# Minibinder variants against Cas2

The target is the bacterial CRISPR-associated endoribonuclease Cas2.

Target sequence: MSMTVVVTRNVSARVRGFLASAMLEVAPGVYTAPRISPAVRERVWAVLSDWFPNEDEASIVMVYQQRDLAGGQAVLTLGSPPIDFVEVDGLVLARRNPSCTER

Starting binder, the first baseline: SMIANMNKLSKDRLRVRAVVDASYTLKANVDKDGKITITAIKDGKAPSLPFGRLPKFRLIKESAEKEDGKRRLTLIFEKKQ

All structures and binding effects described here are computed predictions, not experimental findings.

## 1. I3H + Y24Q

The mutant I3H + Y24Q comes out far behind the baseline in the prediction. In the baseline, binder Ile3 rests on target Val75 and Phe85, while binder Tyr24 lies against target Leu69 and hydrogen-bonds to the Ala70 backbone. The mutant cannot be placed reliably on Cas2. Polar replacements may suit these hydrophobic patches poorly, but neither edit can be singled out.

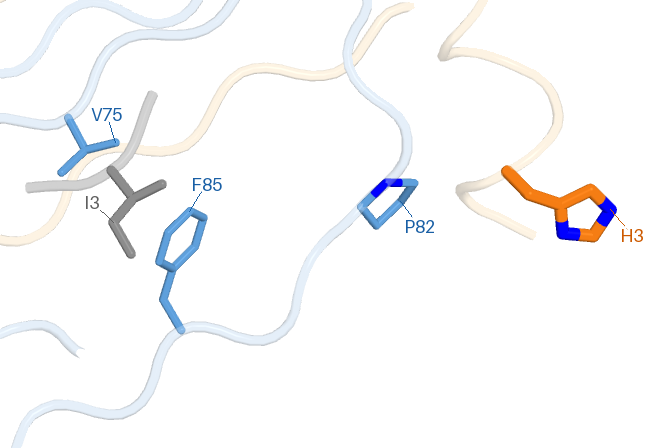
I3H laid onto the baseline pose, with the old side chain gray, the new one orange, and target Val75, Pro82 and Phe85 blue. These views use one predicted model apiece and draw its polar contacts as dashes; a bond that most other predictions lack is treated as absent in the text.

## 2. A4L

A4L leaves predicted affinity about the same and is not kept. Binder Ala4, in the first strand, forms backbone hydrogen bonds with target Val75 and Thr77. Leucine preserves them and reaches target Leu76. That gain may be offset elsewhere, as binder Ile3 loses target Val75 and Phe85, and binder Leu49 loses target Gln66.

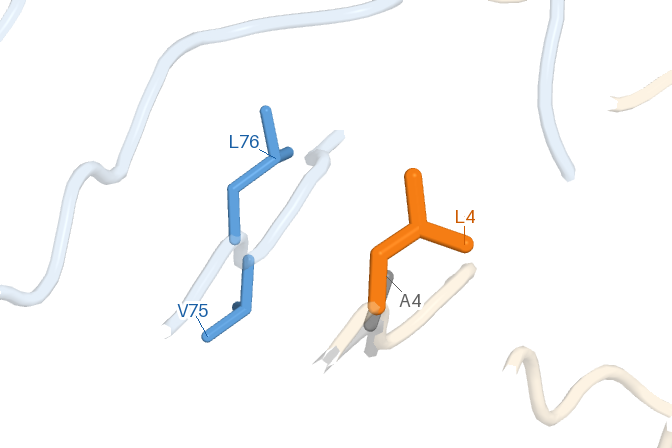
A4L with target Val75 and Leu76.

## 3. L49N + R53W

L49N + R53W is predicted to bind worse. In the binder's fifth strand, Leu49 lies against target Gln66 and Leu69, whereas asparagine only grazes Tyr64 and Gln66. Binder Trp53 keeps arginine's contacts with target Ala46 and Ser49 but lacks its salt bridge and backbone hydrogen bond to Asp50. The cost could reflect poorly suited new side chains rather than the lost contacts themselves.

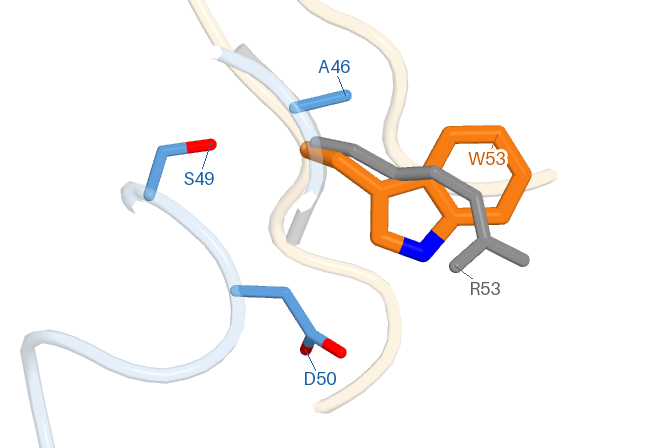
R53W with target Ala46, Ser49 and Asp50.

## 4. M6N

Predicted affinity decreases sharply with M6N. Binder Met6, in the first strand, sits against target Phe52 and Leu78 and pairs with the backbone of Thr77 and Gly79. Asparagine retains these contacts, though binder Phe51 stops packing against target Trp45. A short polar amide is probably a poor substitute for methionine between hydrophobic side chains.

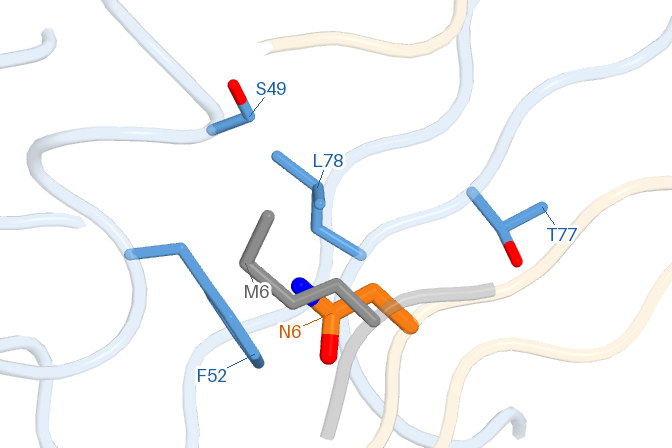
M6N with target Ser49, Phe52, Thr77 and Leu78.

## 5. M6Y + P55R

The calculation disfavors M6Y + P55R. Binder Tyr6 adds a contact with target Ser49, and binder Arg55, in a loop, adds a salt bridge and a hydrogen bond to target Asp50. However, binder Ile3, Asn7 and Phe51 lose their packing against target Val75, Gly79 and Trp45, respectively. The bulky ring may unsettle its neighbors, although this pair does not isolate it.

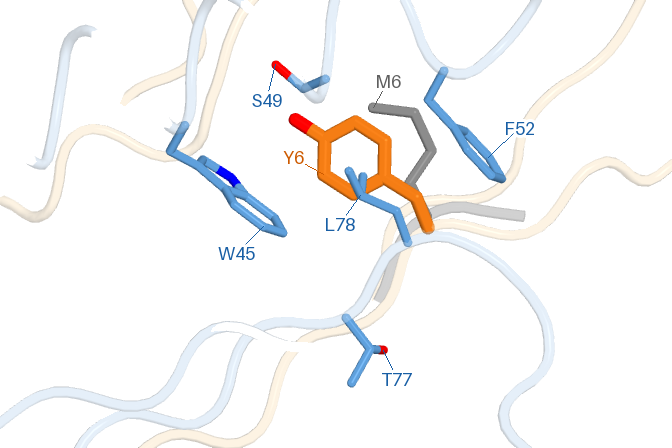
M6Y with target Trp45, Ser49, Phe52 and Leu78.

## 6. N7Y + K8Y

N7Y + K8Y is inferior by the score. In the binder's first strand, Tyr7 extends asparagine's contact with target Gly79 to Ser80, Pro81 and Pro82. Binder Tyr8 still meets target Phe52 and Pro53 but lacks lysine's hydrogen bond to the Glu55 backbone. That bond may matter more than the added surface.

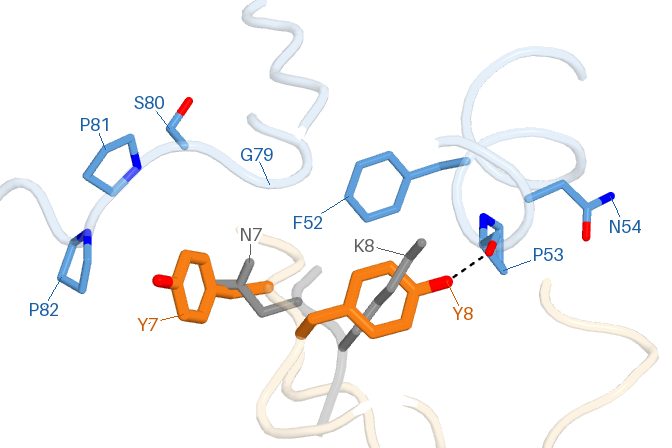
N7Y + K8Y with target Phe52, Pro53 and Gly79 through Pro82.

## 7. Y24R + R53M

Y24R + R53M is predicted to bind far worse. The edits remove the binder ring that covers target Leu69 and the charge that pairs with target Asp50. No dependable bound structure emerges, so the new contacts are unknown. Mutant 1 also replaces binder Tyr24 and fares similarly, which suggests, without proving, that this loop tyrosine is an anchor.

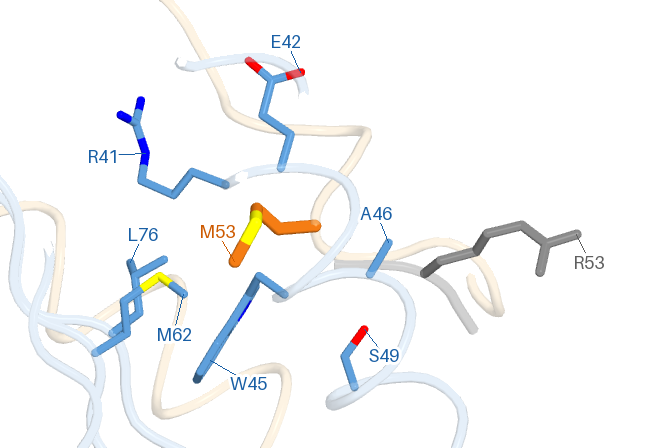
R53M laid onto the baseline pose, with target Glu42, Trp45, Ala46 and Ser49.

## 8. L54F

L54F comes out level in the prediction, so the baseline stands. Binder Leu54, in a loop, only brushes target Ser49 and Pro53. Phenylalanine settles against Ser49 and binder Phe51 reaches target Leu78, but binder Lys8 leaves target Phe52. The gains and the loss appear to cancel.

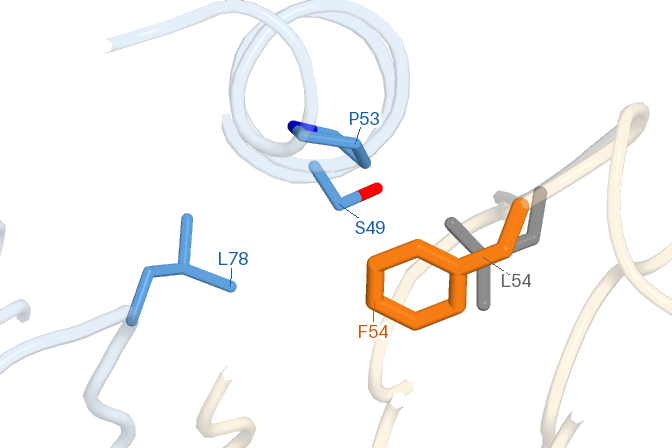
L54F with target Ser49, Pro53 and Leu78.

## 9. I3L + N7S

Predicted affinity is essentially unchanged by I3L + N7S, and neither edit is kept. Binder Leu3 covers target Val75 and Phe85 as isoleucine does, suggesting that either aliphatic side chain serves. Binder Ser7 loosens asparagine's contact with target Gly79 at no apparent cost.

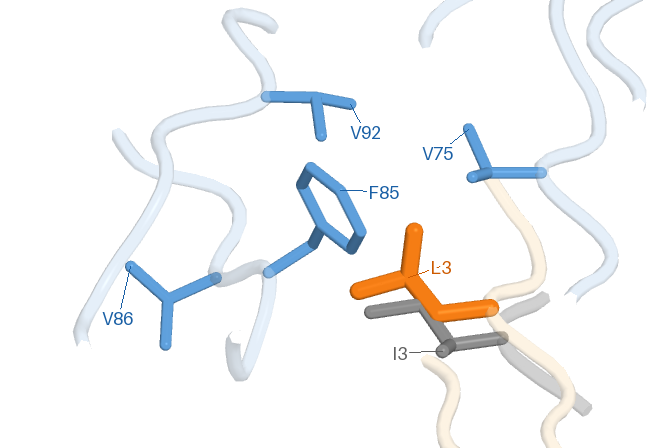
I3L with target Val75, Phe85, Val86 and Val92.

## 10. L49G

The calculation neither favors nor disfavors L49G, and leucine stays. Glycine gives up the packing against target Gln66 and Leu69 and makes no lasting contact, while binder Asn7 gains a hydrogen bond to the target Ser80 backbone. Leucine's contacts here seem to contribute little.

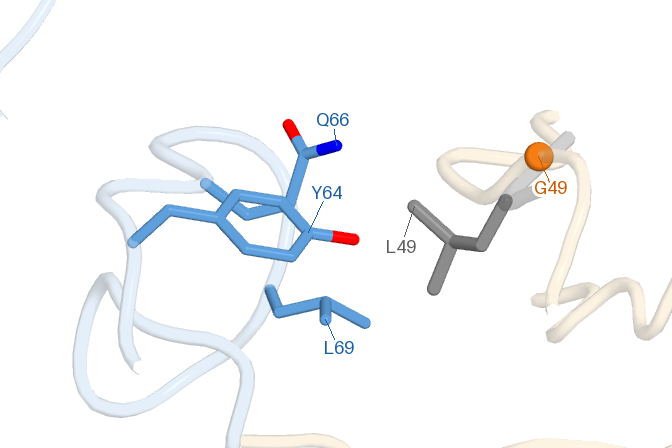
L49G with target Tyr64, Gln66 and Leu69.

## 11. N7T

N7T is predicted to bind about as well as the baseline and is not adopted. Threonine lies against target Gly79 just as asparagine does. Small polar side chains appear interchangeable at this binder position.

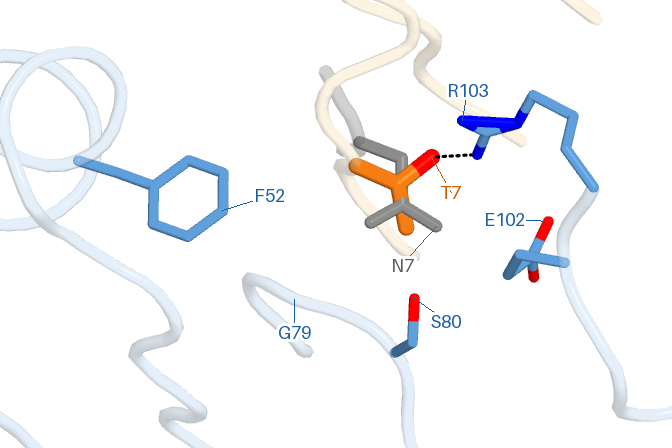
N7T with target Phe52, Gly79 and Ser80.

## 12. F51N + R53N

F51N + R53N roughly ties by the score, leaving the baseline in place. Binder Phe51 rests on target Trp45 and Leu76, whereas asparagine merely skims the helix around Trp45. Binder Asn53 loses the salt bridge to target Asp50 but keeps the backbone hydrogen bonds to Ser49 and Asp50. The contacts do not explain why losing the ring is tolerated.

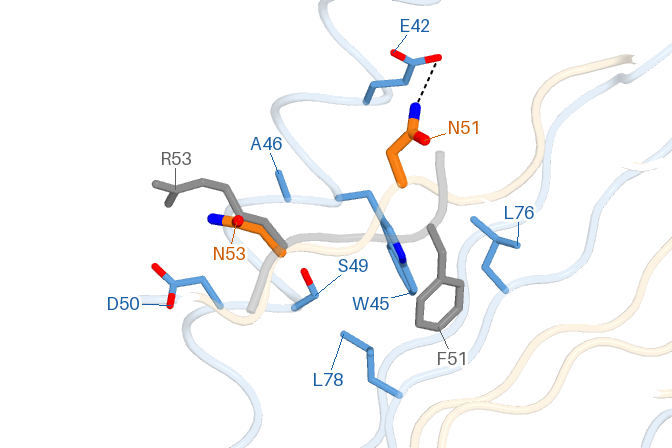
F51N + R53N with target Trp45, Ala46, Ser49, Asp50 and Leu76.

## 13. A4I

A4I comes out ahead in the prediction and becomes the baseline. Isoleucine keeps alanine's backbone pairing with target Val75 and Thr77 and adds packing against Leu76. Binder Ser1 gains a hydrogen bond to target Glu87 and binder Met6 reaches target Ser49, while binder Arg53 loses its salt bridge. Leucine also reaches Leu76 in mutant 2, without benefit, so the advantage may lie in isoleucine's β-branched shape, which suits a strand.

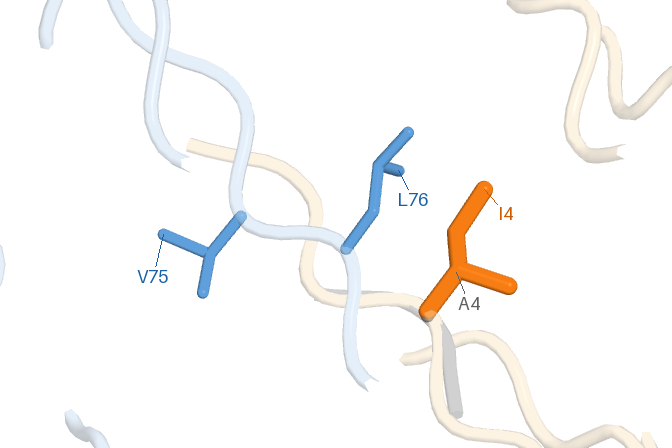
A4I with target Val75 and Leu76.

## 14. L49I

With L49I, predicted affinity increases, and the edit is carried forward. In the A4I baseline, binder Leu49 touches target Leu69 and Ala74. Isoleucine meets Gln66 instead, and binder Ser1 loses its bond to target Glu87. These contacts do not account for the gain. Since glycine is tolerated here, β-branching may help mainly by steadying the fifth strand.

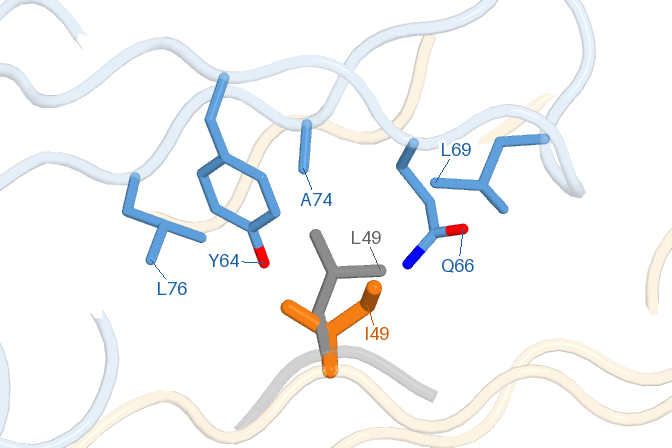
L49I with target Gln66, Leu69 and Ala74.

## 15. P47V + F57W

The calculation favors P47V + F57W, and both edits join the baseline. In the fifth strand, binder Pro47 touches only target Asp68, while valine also reaches Gln66 and Leu69. In the sixth, binder Trp57 sets a larger ring against target Pro53, the residue phenylalanine contacts. Fuller packing at either site could explain the result.

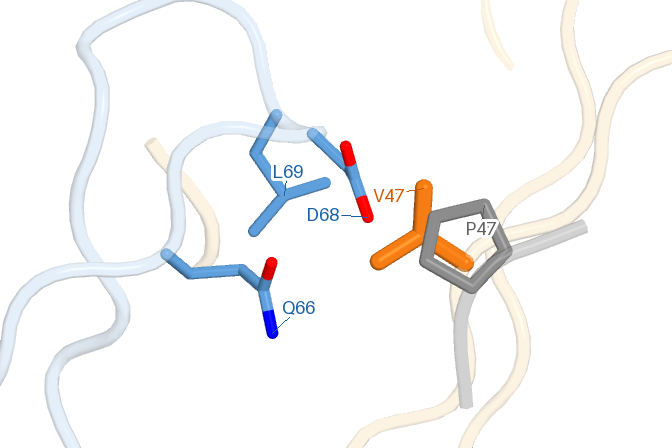
P47V with target Gln66, Asp68 and Leu69.

## 16. K8F + I49F

K8F + I49F comes out behind in the prediction. Binder Phe8 stays against target Phe52 and Pro53 but cannot make lysine's hydrogen bonds to the Pro53 and Glu55 backbone. Binder Phe49 adds target Leu69 to isoleucine's contacts, while binder Met2 and Val47 lose it, perhaps through crowding. Either edit may be responsible, though mutant 6 also suggests that lysine suits position 8 better than a ring.

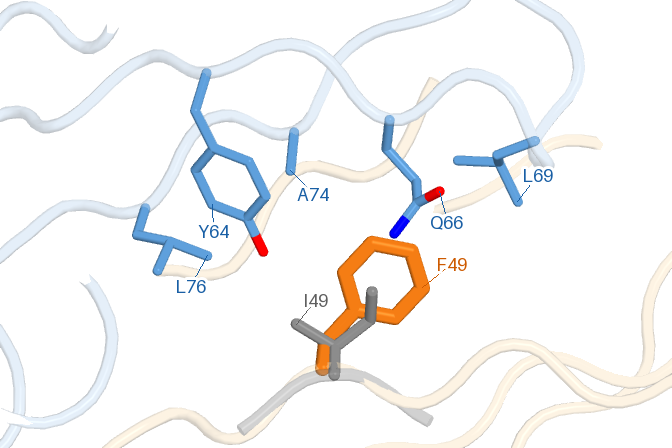
I49F with target Gln66, Leu69 and Ala74.

## 17. M6Y

M6Y alone is far inferior by the score. Tyrosine keeps methionine's contacts with target Ser49, Phe52 and Leu78 and adds Pro53. However, binder Met2 and Leu14 lose target Leu69 and Pro53, respectively, and binder Asn5 loses its hydrogen bond to target Gly79. Taken with M6N, this suggests that the site needs a side chain both nonpolar and flexible.

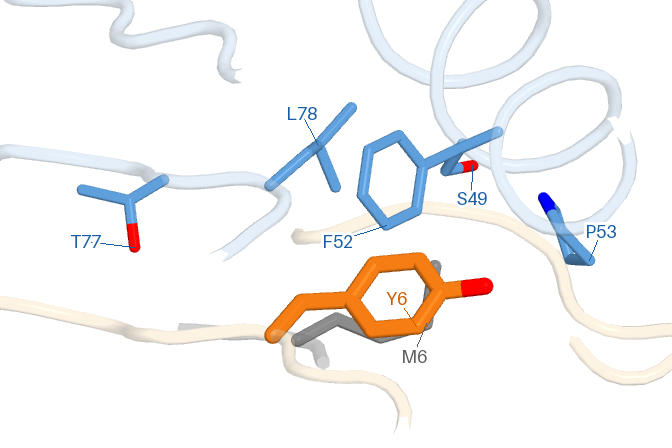
M6Y with target Ser49, Phe52, Pro53 and Leu78.

## 18. S1T + I3L

S1T + I3L makes no clear difference to predicted affinity and is not kept. Binder Thr1 preserves serine's backbone hydrogen bond with target Ala70 and also touches Gln73. Binder Leu3 rests on target Val75 as isoleucine does. Both swaps seem too conservative to matter.

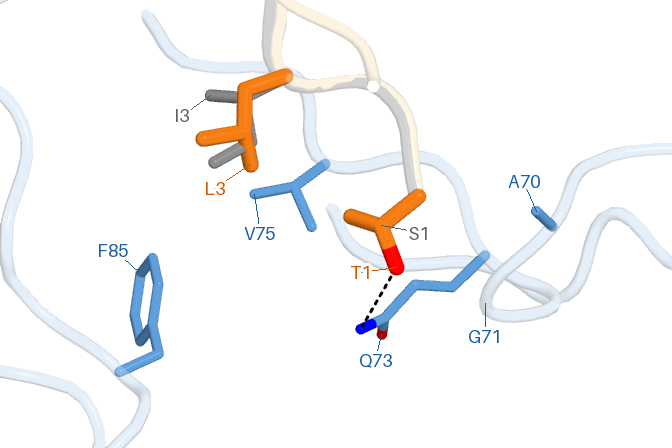
S1T + I3L with target Ala70, Gln73, Val75 and Phe85.

## Final design

The best design carries A4I + P47V + L49I + F57W. It is predicted to bind far better than the start, with a confidently modeled interface.

Final sequence: SMIINMNKLSKDRLRVRAVVDASYTLKANVDKDGKITITAIKDGKAVSIPFGRLPKWRLIKESAEKEDGKRRLTLIFEKKQ

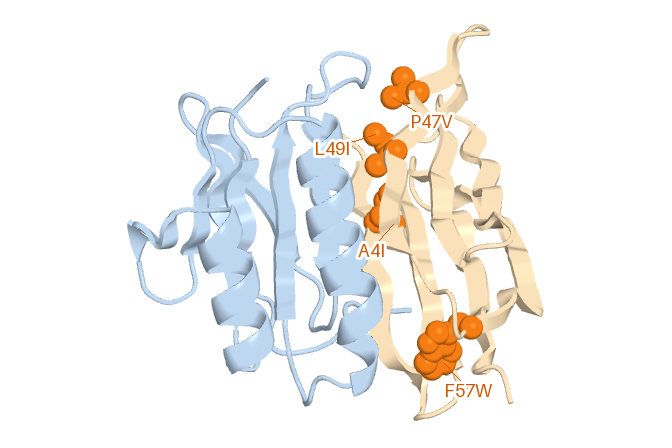
The final complex, with Cas2 pale blue, the binder pale orange, and side chains that differ from the start as orange spheres.

## What Cas2 wants from a binder

The predictions favor a first strand whose positions 2, 4 and 6 pair with the target backbone from Gln73 to Gly79. On that strand they favor isoleucine at 4, against target Leu76, and methionine at 6, against target Phe52 and Leu78. Paired edits also point to an aliphatic residue at 3, a hydrogen-bonding lysine at 8, and a loop tyrosine at 24 over target Leu69.

Along the binder's fifth strand, the calculation prefers isoleucine at 49, near target Gln66, and valine at 47 in combination with tryptophan at 57 in the next strand. Binder position 7 accepts several small polar residues, 54 accepts phenylalanine, and 51 and 53 jointly tolerate asparagine, so the salt bridge to target Asp50 appears dispensable.

The predictions most clearly disfavor a short polar or bulky aromatic residue at binder position 6. With less certainty, they argue against replacing Tyr24, making position 3 polar, or putting a ring at 8. Extra contacts alone are an unreliable guide, since larger side chains often gain them while their neighbors lose others.